Biochemist: The target is desulfoferrodoxin from a Sporomusaceae bacterium, possibly just one domain of it.
Target sequence: MNFYQCEDCGNIAGLITDNGGKLTCCDKQMAKLEANVMEGSKEKHIPVAVKEDDMLKVSVGASPHKMLPEHYTYWVAVTTEDRDEFVYLKPGMVPEATFPYLGKGTVYAYCNVHGLWKSEI
Starting antibody Fv, heavy chain then light chain: VH: EVQLVESGGGLVQPGGSLRLSCAASGFTVEYYYIHWVRQAPGKGLEWVAYIHPNEGLTSYADSVKGRFTISADTSKNTAYLQMNSLRAEDTAVYYCARTPGPPGTPDNPIPGNTLAYWGQGTLVTVSS VL: DIQMTQSPSSLSASVGDRVTITCRASQSIDDELAWYQQKPGKAPKLLIYSASRLLSGVPSRFSGSRSGTDFTLTISSLQPEDFATYYCQQSEDLPWTFGQGTKVEIK

This is the structural model for those sequences.
């Protein structure tokens, strides 16, 4: 899944069907988000996914990410061939999420300070 | 171009009040963390407060909590610092500063908790 | 609160000298440290973010490093325009705190 962000208001859009058209927000073309390119602690930002029975348990990251009002993981996503699922987190929560294990895919985590991060499953 | 211009500083007696303004241009203040940082004459830098207008978030240093209030008027693209019950130790140059834009865009490698843009400051003197 | 202990408080050096300024955090702050340059009568200017990353447009003679909770700003060959006060700042935890500053004077 491709994610795009407005540089003015911070809106993030994920395209369900992506035909390559241009997205606009705040009268500007939205910027395509790239995972794992921001500066920041990889051990706190790259999501770690572990299969346990029929579930995928995701931690952000190998060392727990902050969950403060001004610095936290906004959401975690798992994208597979057939399904995409999002878990939205709030300050004070544990930086973890549980999903059904549906096979091969990509796990994303978004931090409001350090941007988009991903790992493969 | 991103610019921040502070105003409203001046001479005030202890126990008095002042309202500082941080007029922003080149961006919409609603979607950014705006910080106030102060520097007493001949001294170092001290973080004072922040606001994120769209998220409805504020935070204050303990030294000003209960006396200072940070706010924003998005229609004027301006942040404010209301300073009440002023003390001699509040004498300082007050800077407003902004963090980088939303993280994760290809051209912005700077973390969102970094003070990348600063105004020129406004002097507040608290003296009898 | 996280205390940032910066040293030295001042130094005097000649053009071309290697200058080293240190900051120590009272607890772990990972890489959440920035270095600022402030010239008299001016606002602070960001030089280095994430402990070691040089902001675009800042001369390559500036560098930053980390060893545990110890952080270092280095100017490899001091230039006349580098006289200023330098501050480290942690952004790991609120309140964000600054080192006391290091005034660099050029002979």
């Amino acid at each position: 899944m491709n994610f795009y962000q407005c540089e003015d208001c911070g809106n993030i859009a994920g395209l369900i069907t992506d035909n390559g058209g241009k997205l606009t927000c705040c009268d500007k073309q939205m910027a395509k988000l790239e995972a794992n390119v921001m500066e920041g602690s990889k051990e706190k930002h790259i999501p770690v996914a572990v299969k346990e029975d029929d579930m995928l348990k995701v931690s952000v990251g190998a060392s727990p990410h902050k969950m403060l009002p001004e610095h936290y993981t906004y959401w975690v996503a798992v994208t597979t061939e057939d399904r995409d699922e999002f878990v939205y987190l709030k300050p004070g929560m544990v930086p973890e999420a549980t999903f059904p294990y549906l096979g091969k895919g990509t796990v994303y985590a978004y931090c409001n300070v350090h941007g988009l991060w991903k790992s493969e499953i | 171009e991103v610019q921040l211009v502070e105003s409203g500083g001046g001479l005030v007696q202890p126990g008095g009040s002042l309202r500082l303004s941080c007029a922003a241009s080149g961006f919409t203040v609603e979607y950014y963390y705006i910080h106030w940082v102060r520097q007493a004459p001949g001294k170092g830098l001290e973080w004072v407060a922040y606001i994120h207008p769209n998220e409805g978030l504020t935070s204050y240093a303990d030294s000003v909590k209960g006396r200072f209030t940070i706010s924003a008027d998005t229609s004027k693209n301006t942040a404010y610092l209301q300073m009440n019950s002023l003390r001699a130790e509040d004498t300082a140059v007050y800077y407003c500063a902004r963090t980088p834009g939303p993280p994760g865009t290809p051209d912005n490698p700077i973390p969102g908790n970094t003070l990348a843009y600063w105004g020129q400051g406004t002097l507040v003197t608290v003296s009898s | 609160d996280i205390q940032m202990t910066q040293s030295p408080s001042s130094l005097s050096a000649s053009v071309g000298d290697r200058v080293t300024i240190t900051c120590r955090a009272s607890q772990s702050i990972d890489d959440e440290l920035a270095w600022y340059q402030q010239k008299p009568g001016k606002a602070p200017k960001l030089l280095i973010y994430s402990a070691s990353r040089l902001l675009s447009g800042v001369p390559s003679r500036f560098s930053g490093s980390r060893s545990g909770t110890d952080f270092t700003l280095t100017i490899s060959s001091l230039q006349p325009e580098d006289f200023a006060t330098y501050y480290c700042q942690q952004s790991e935890d609120l309140p964000w705190t600054f080192g006391q500053g290091t005034k660099v004077e050029i002979k």
Residues are numbered sequentially along each chain. How does this starting design sit?

Structural biologist: The structures are modelled and so are the binding effects, so take everything here as prediction, not measurement. The heavy chain covers most of the site. In CDR-H1, heavy Y31 rests on the target's D8 and C9, and heavy Y32 hydrogen-bonds to the backbone of E7. In CDR-H2, heavy Y50 meets E70 and heavy L57 covers P69. The long CDR-H3 supplies heavy P103, against M38 and the N112–G115 stretch, and heavy P111, against H114. The light chain adds charge: light D30 pairs with K44, light R53 with E39, and light E92 with K66. Light E32 hydrogen-bonds to H114, and light L94 lies on E70.

Biochemist: The first step pairs light Y49F, a framework position without steady target contact, with light E92R in CDR-L3. What happens when the acid facing K66 becomes a base?

Structural biologist: The pair scores level with the parent, so the parent stays. Light E92 has a salt bridge to K66; light R92 loses it and puts like charge near K44 and K66. Its backbone hydrogen bond to K66 and its packing there survive, which may soften the loss. Light E32 also loses its hydrogen bond to H114. Those losses would suggest a drop, so the contacts don't really explain the tie.

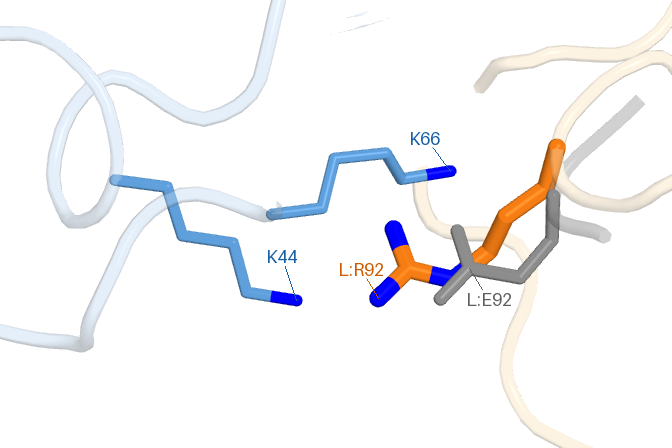
Close-up of light E92R, with the old side chain gray, the new one orange and the target's K44 and K66 blue. Dashes in these pictures mark polar contacts in a single prediction; only those that persist from model to model count as bonds in the text.

Biochemist: Next come heavy Y31F, which removes a hydroxyl beside D8 and C9, and light D93Y, which puts an aromatic ring near K66 and L68.

Structural biologist: There is no real change in predicted affinity, and the parent is kept. Heavy F31 still packs against C9 but no longer against D8. Light Y93 gains contact with L68, while neighbouring light E92 loses its packing on K66. Gains and losses may simply offset each other.

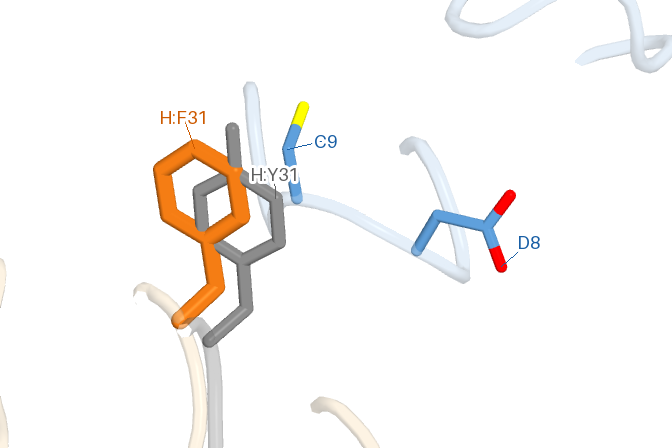
Close-up of heavy Y31F beside the target's D8 and C9.

Biochemist: The following step swaps the smallest residue in CDR-H3 for a bulky one, heavy G104L, and adds light S91Y in CDR-L3. Does either find a surface to fill?

Structural biologist: Neither does, and the step scores below the parent, which stays in place. Heavy L104 makes only glancing contact with Q5, L33 and M38, and light Y91 has no steady contact. Meanwhile heavy P111 loses its packing on H114, and light E32 its hydrogen bond to the same residue. Added bulk may disturb the fit around H114, though the pair can't be separated.

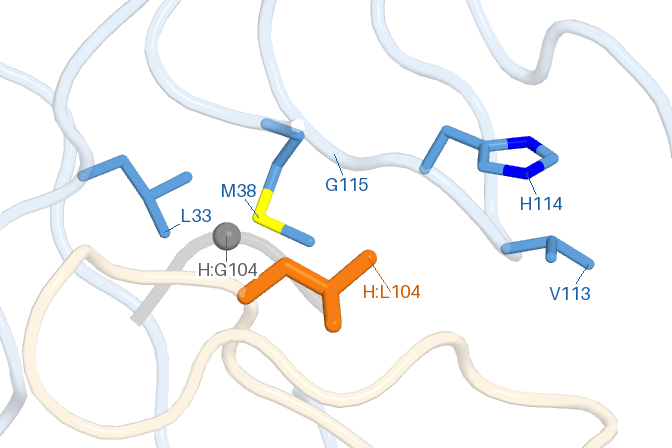
Close-up of heavy G104L near the target's L33, M38, V113, H114 and G115.

Biochemist: Now both residues that meet H114 change: heavy P111S, and light E32D, which keeps the acid but shortens it.

Structural biologist: Predicted affinity decreases sharply, so neither substitution is kept. The model no longer places heavy S111 or light D32 with any confidence, and the contacts with H114 go with them. Serine is smaller and more polar than proline, so it may cover H114 poorly, but light E32D could share the blame.

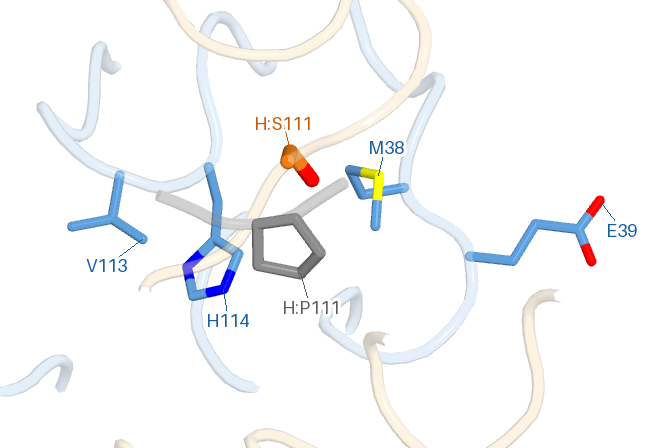
Close-up of heavy P111S near the target's M38, E39, V113 and H114.

Biochemist: The next step stays in CDR-H3. Heavy P106E puts an acid where proline grazes A31 and K32, and heavy G112N changes a residue whose backbone bonds to that of V113.

Structural biologist: This one comes out ahead in the prediction, and both substitutions are carried into the new parent. Heavy E106 packs against E34 despite the like charge, and heavy N112 keeps the backbone pairing with V113. Nearby, heavy T105 gains a hydrogen bond to E7. The extra contacts in this loop may be what helps, but no variant tells the two substitutions apart.

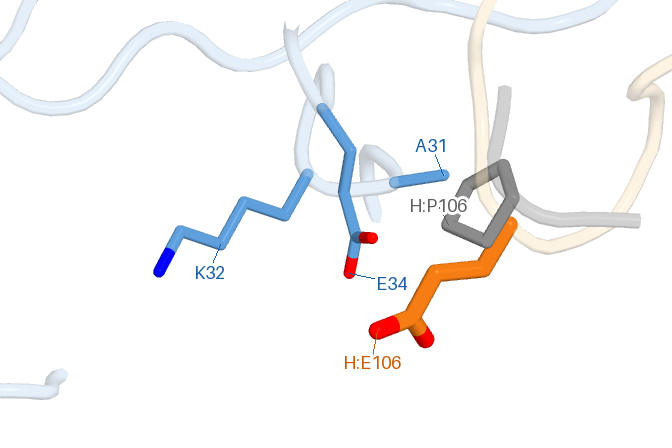
Close-up of heavy P106E near the target's A31, K32 and E34.

Biochemist: On that new parent, heavy P109N replaces a proline that only grazes M38, and light L94P alters the leucine lying on E70.

Structural biologist: The pair is inferior by the score, and the parent holds. Yet the contacts hardly show why: light P94 still packs on E70, heavy N109 brushes V37 and M38, and heavy E55 even gains a hydrogen bond to Y74. Proline's stiffness might strain the light-chain loop, but that is only a guess.

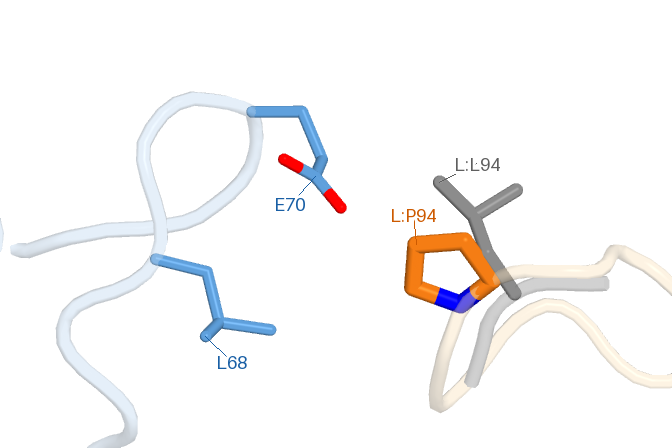
Close-up of light L94P near the target's L68 and E70.

Biochemist: Heavy P111S returns, this time with heavy N112G, which restores the starting glycine. In the parent, heavy P111 touches M38 and H114.

Structural biologist: The modelled interaction gets much weaker, and both substitutions are dropped. Neither residue is placed confidently, so the packing on M38 and H114 disappears along with the backbone pairing to V113. Heavy P111S has now accompanied two large losses with different partners, which makes the loss of proline a likely common cause.

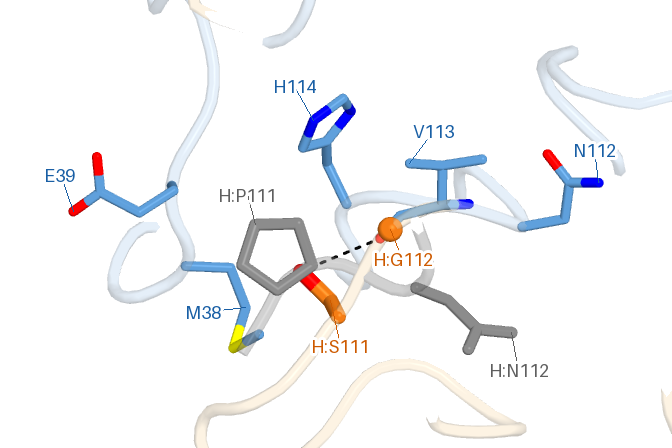
Close-up of heavy P111S and heavy N112G near the target's M38, E39, N112, V113 and H114.

Biochemist: Consider heavy Y31R, a positive charge beside D8, together with light L94V, a slightly smaller hydrophobic residue over E70.

Structural biologist: It scores far below the parent, which is retained. Heavy R31 still packs on D8 and C9, but no salt bridge appears. Light V94 only just reaches E70, perhaps because it is shorter. Heavy Y50 picks up packing on E70, and light D30 packs on K44 but also sits near the like-charged E43. These shifts look too small to account for so large a fall.

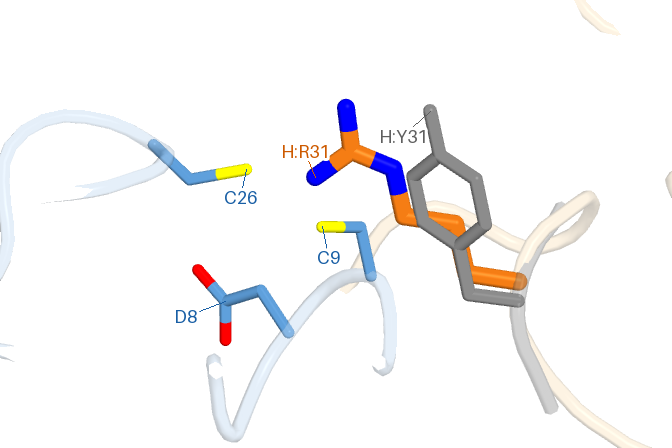
Close-up of heavy Y31R near the target's D8, C9 and C26.

Biochemist: Two CDR-H2 substitutions follow. Heavy Y50K offers a positive charge to E70, and heavy L57D puts an acid over P69.

Structural biologist: Predicted affinity falls a long way, and the parent is unchanged. Heavy K50 does form the salt bridge with E70, and heavy E55 gains a hydrogen bond to Y74. But heavy D57 keeps only slight contact with P69 and E70, where leucine packed firmly on P69. Losing that hydrophobic contact may cost more than the new charge pair returns.

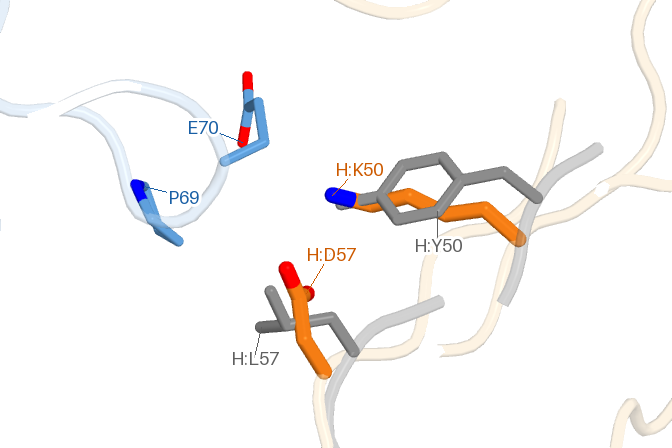
Close-up of heavy L57D and heavy Y50K near the target's P69 and E70.

Biochemist: Heavy Y32F would strip the hydroxyl that hydrogen-bonds to D8 and to the backbone of E7. With it comes heavy P100A, at a CDR-H3 position without steady contact.

Structural biologist: The pair is superior by the score, and both substitutions join the parent. Heavy F32 gives up those hydrogen bonds yet still packs on D8. Heavy Y33 gains a hydrogen bond to N112, while heavy T105 loses its bond to E7. The ring may matter more here than the hydroxyl, though heavy P100A could contribute without touching the target.

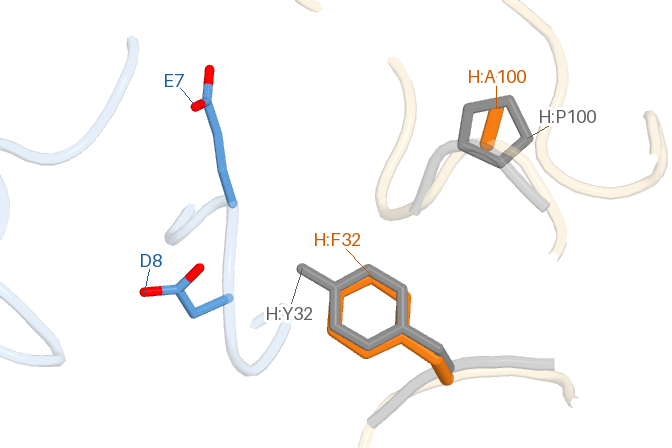
Close-up of heavy Y32F and heavy P100A near the target's E7 and D8.

Biochemist: Now heavy Y31I trades an aromatic ring for a branched aliphatic chain, and heavy P103A trims the proline that spans M38 and N112 through G115.

Structural biologist: The step comes out far behind in the prediction, and neither substitution is kept. Heavy I31 still packs on D8 and C9. Heavy A103, however, loses that broad surface and only grazes Q5, L33 and M38. Heavy F32 also loses its packing on D8, although heavy Y33 gains a hydrogen bond to the backbone of E70. Alanine is probably too small to replace the proline's coverage.

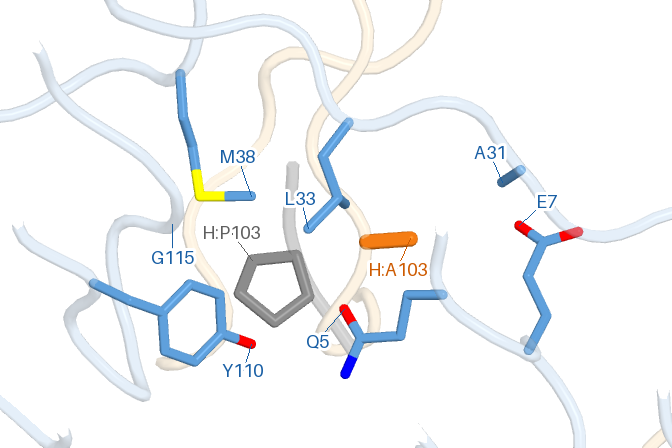
Close-up of heavy P103A near the target's Q5, E7, A31, L33, M38, Y110 and G115.

Biochemist: Position 57 comes up again with heavy L57R, beside heavy P111L, which keeps a hydrophobic residue against H114 but makes it larger and more flexible.

Structural biologist: The modelled interaction weakens greatly, so the parent stands. Neither new side chain is placed confidently, and the packing on P69 and on H114 is gone. Being hydrophobic is evidently not enough at heavy 111; proline's compact, rigid shape may be what suits H114.

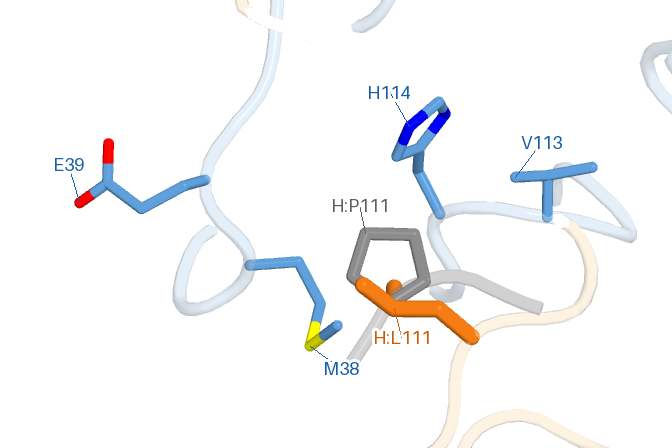
Close-up of heavy P111L near the target's M38, E39, V113 and H114.

Biochemist: Heavy P111L appears once more, now with light E32T, which removes the acid facing H114.

Structural biologist: Again the score drops far below the parent, and both substitutions are discarded. Neither residue settles into a confident position, so both contacts with H114 vanish. Leucine at heavy 111 now has two poor results with different partners, but light E32T is untested on its own.

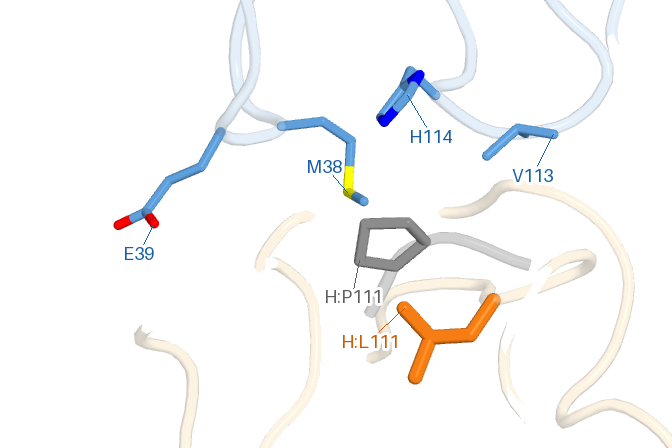
Close-up of heavy P111L, from the step with light E32T, near the target's M38, E39, V113 and H114.

Biochemist: This step turns two aspartates into neutral amides: heavy D107N in CDR-H3 and light D31Q in CDR-L1. Neither aspartate has steady target contact.

Structural biologist: Predicted affinity increases, and both substitutions are carried forward. Heavy N107 hydrogen-bonds to E7 and packs on it, while light Q31 packs on G40. Heavy T105 regains its hydrogen bond to E7, and heavy E106 adds packing on A31 and a backbone pairing with K32. Only the contact between heavy P102 and G10 is lost. Removing a negative charge near E7 may help, but the two substitutions arrive together.

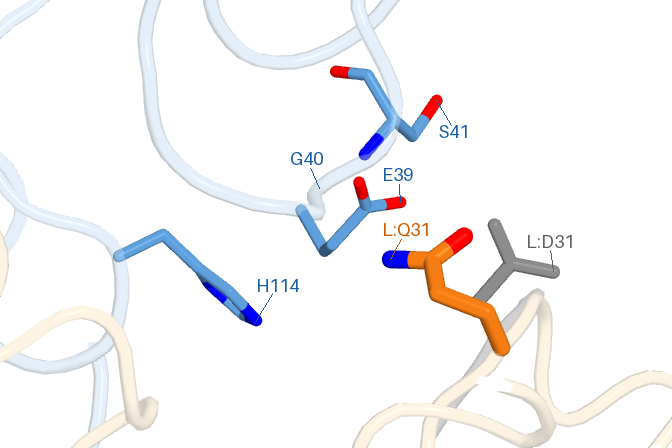
Close-up of light D31Q near the target's E39, G40, S41 and H114.

Biochemist: Which design is best overall, and what does it carry?

Structural biologist: It is the parent from that step, with heavy Y32F, P100A, P106E, D107N and G112N plus light D31Q. It scores far above the starting design, and its modelled interface is confident.
Final design, heavy chain then light chain: VH: EVQLVESGGGLVQPGGSLRLSCAASGFTVEYFYIHWVRQAPGKGLEWVAYIHPNEGLTSYADSVKGRFTISADTSKNTAYLQMNSLRAEDTAVYYCARTAGPPGTENNPIPNNTLAYWGQGTLVTVSS VL: DIQMTQSPSSLSASVGDRVTITCRASQSIDQELAWYQQKPGKAPKLLIYSASRLLSGVPSRFSGSRSGTDFTLTISSLQPEDFATYYCQQSEDLPWTFGQGTKVEIK

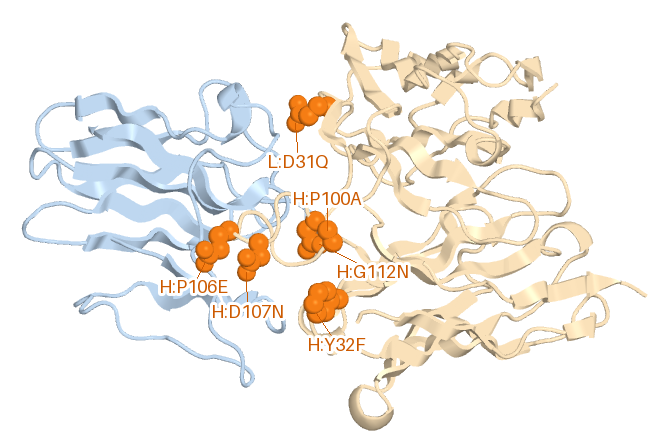
The whole final complex, with the target pale blue, the binder pale orange and the side chains that differ from the start shown as orange spheres.

Biochemist: So what does this target want from a binder?

Structural biologist: The predictions favor a compact hydrophobic core in CDR-H3. Heavy P111 against H114 is the clearest case: serine and leucine each fail badly twice, always with a partner. Heavy P103 also seems worth keeping for its broad coverage, though alanine was tried only alongside heavy Y31I. Heavy L57 should stay hydrophobic over P69, since aspartate and arginine both accompany large losses.

Near D8 and C9, aromatic rings look safest. Phenylalanine is level at heavy 31 and part of a gain at heavy 32, while arginine and isoleucine at 31 appear in far weaker pairs. Around E7, neutral polar residues such as heavy T105 and N107 fit well.

On the light chain, acids suit K44 and K66, although light E92R's tie warns against treating that salt bridge as decisive. Light L94 is best left alone, as proline and valine both sit in losing pairs. Light E32 bonds to H114, but its replacements came only with changes at heavy 111, so its own value is unsettled.

What to avoid is bulk at heavy G104, polar or flexible replacements for heavy P111, and giving up hydrophobic cover on P69 for a new charge pair with E70.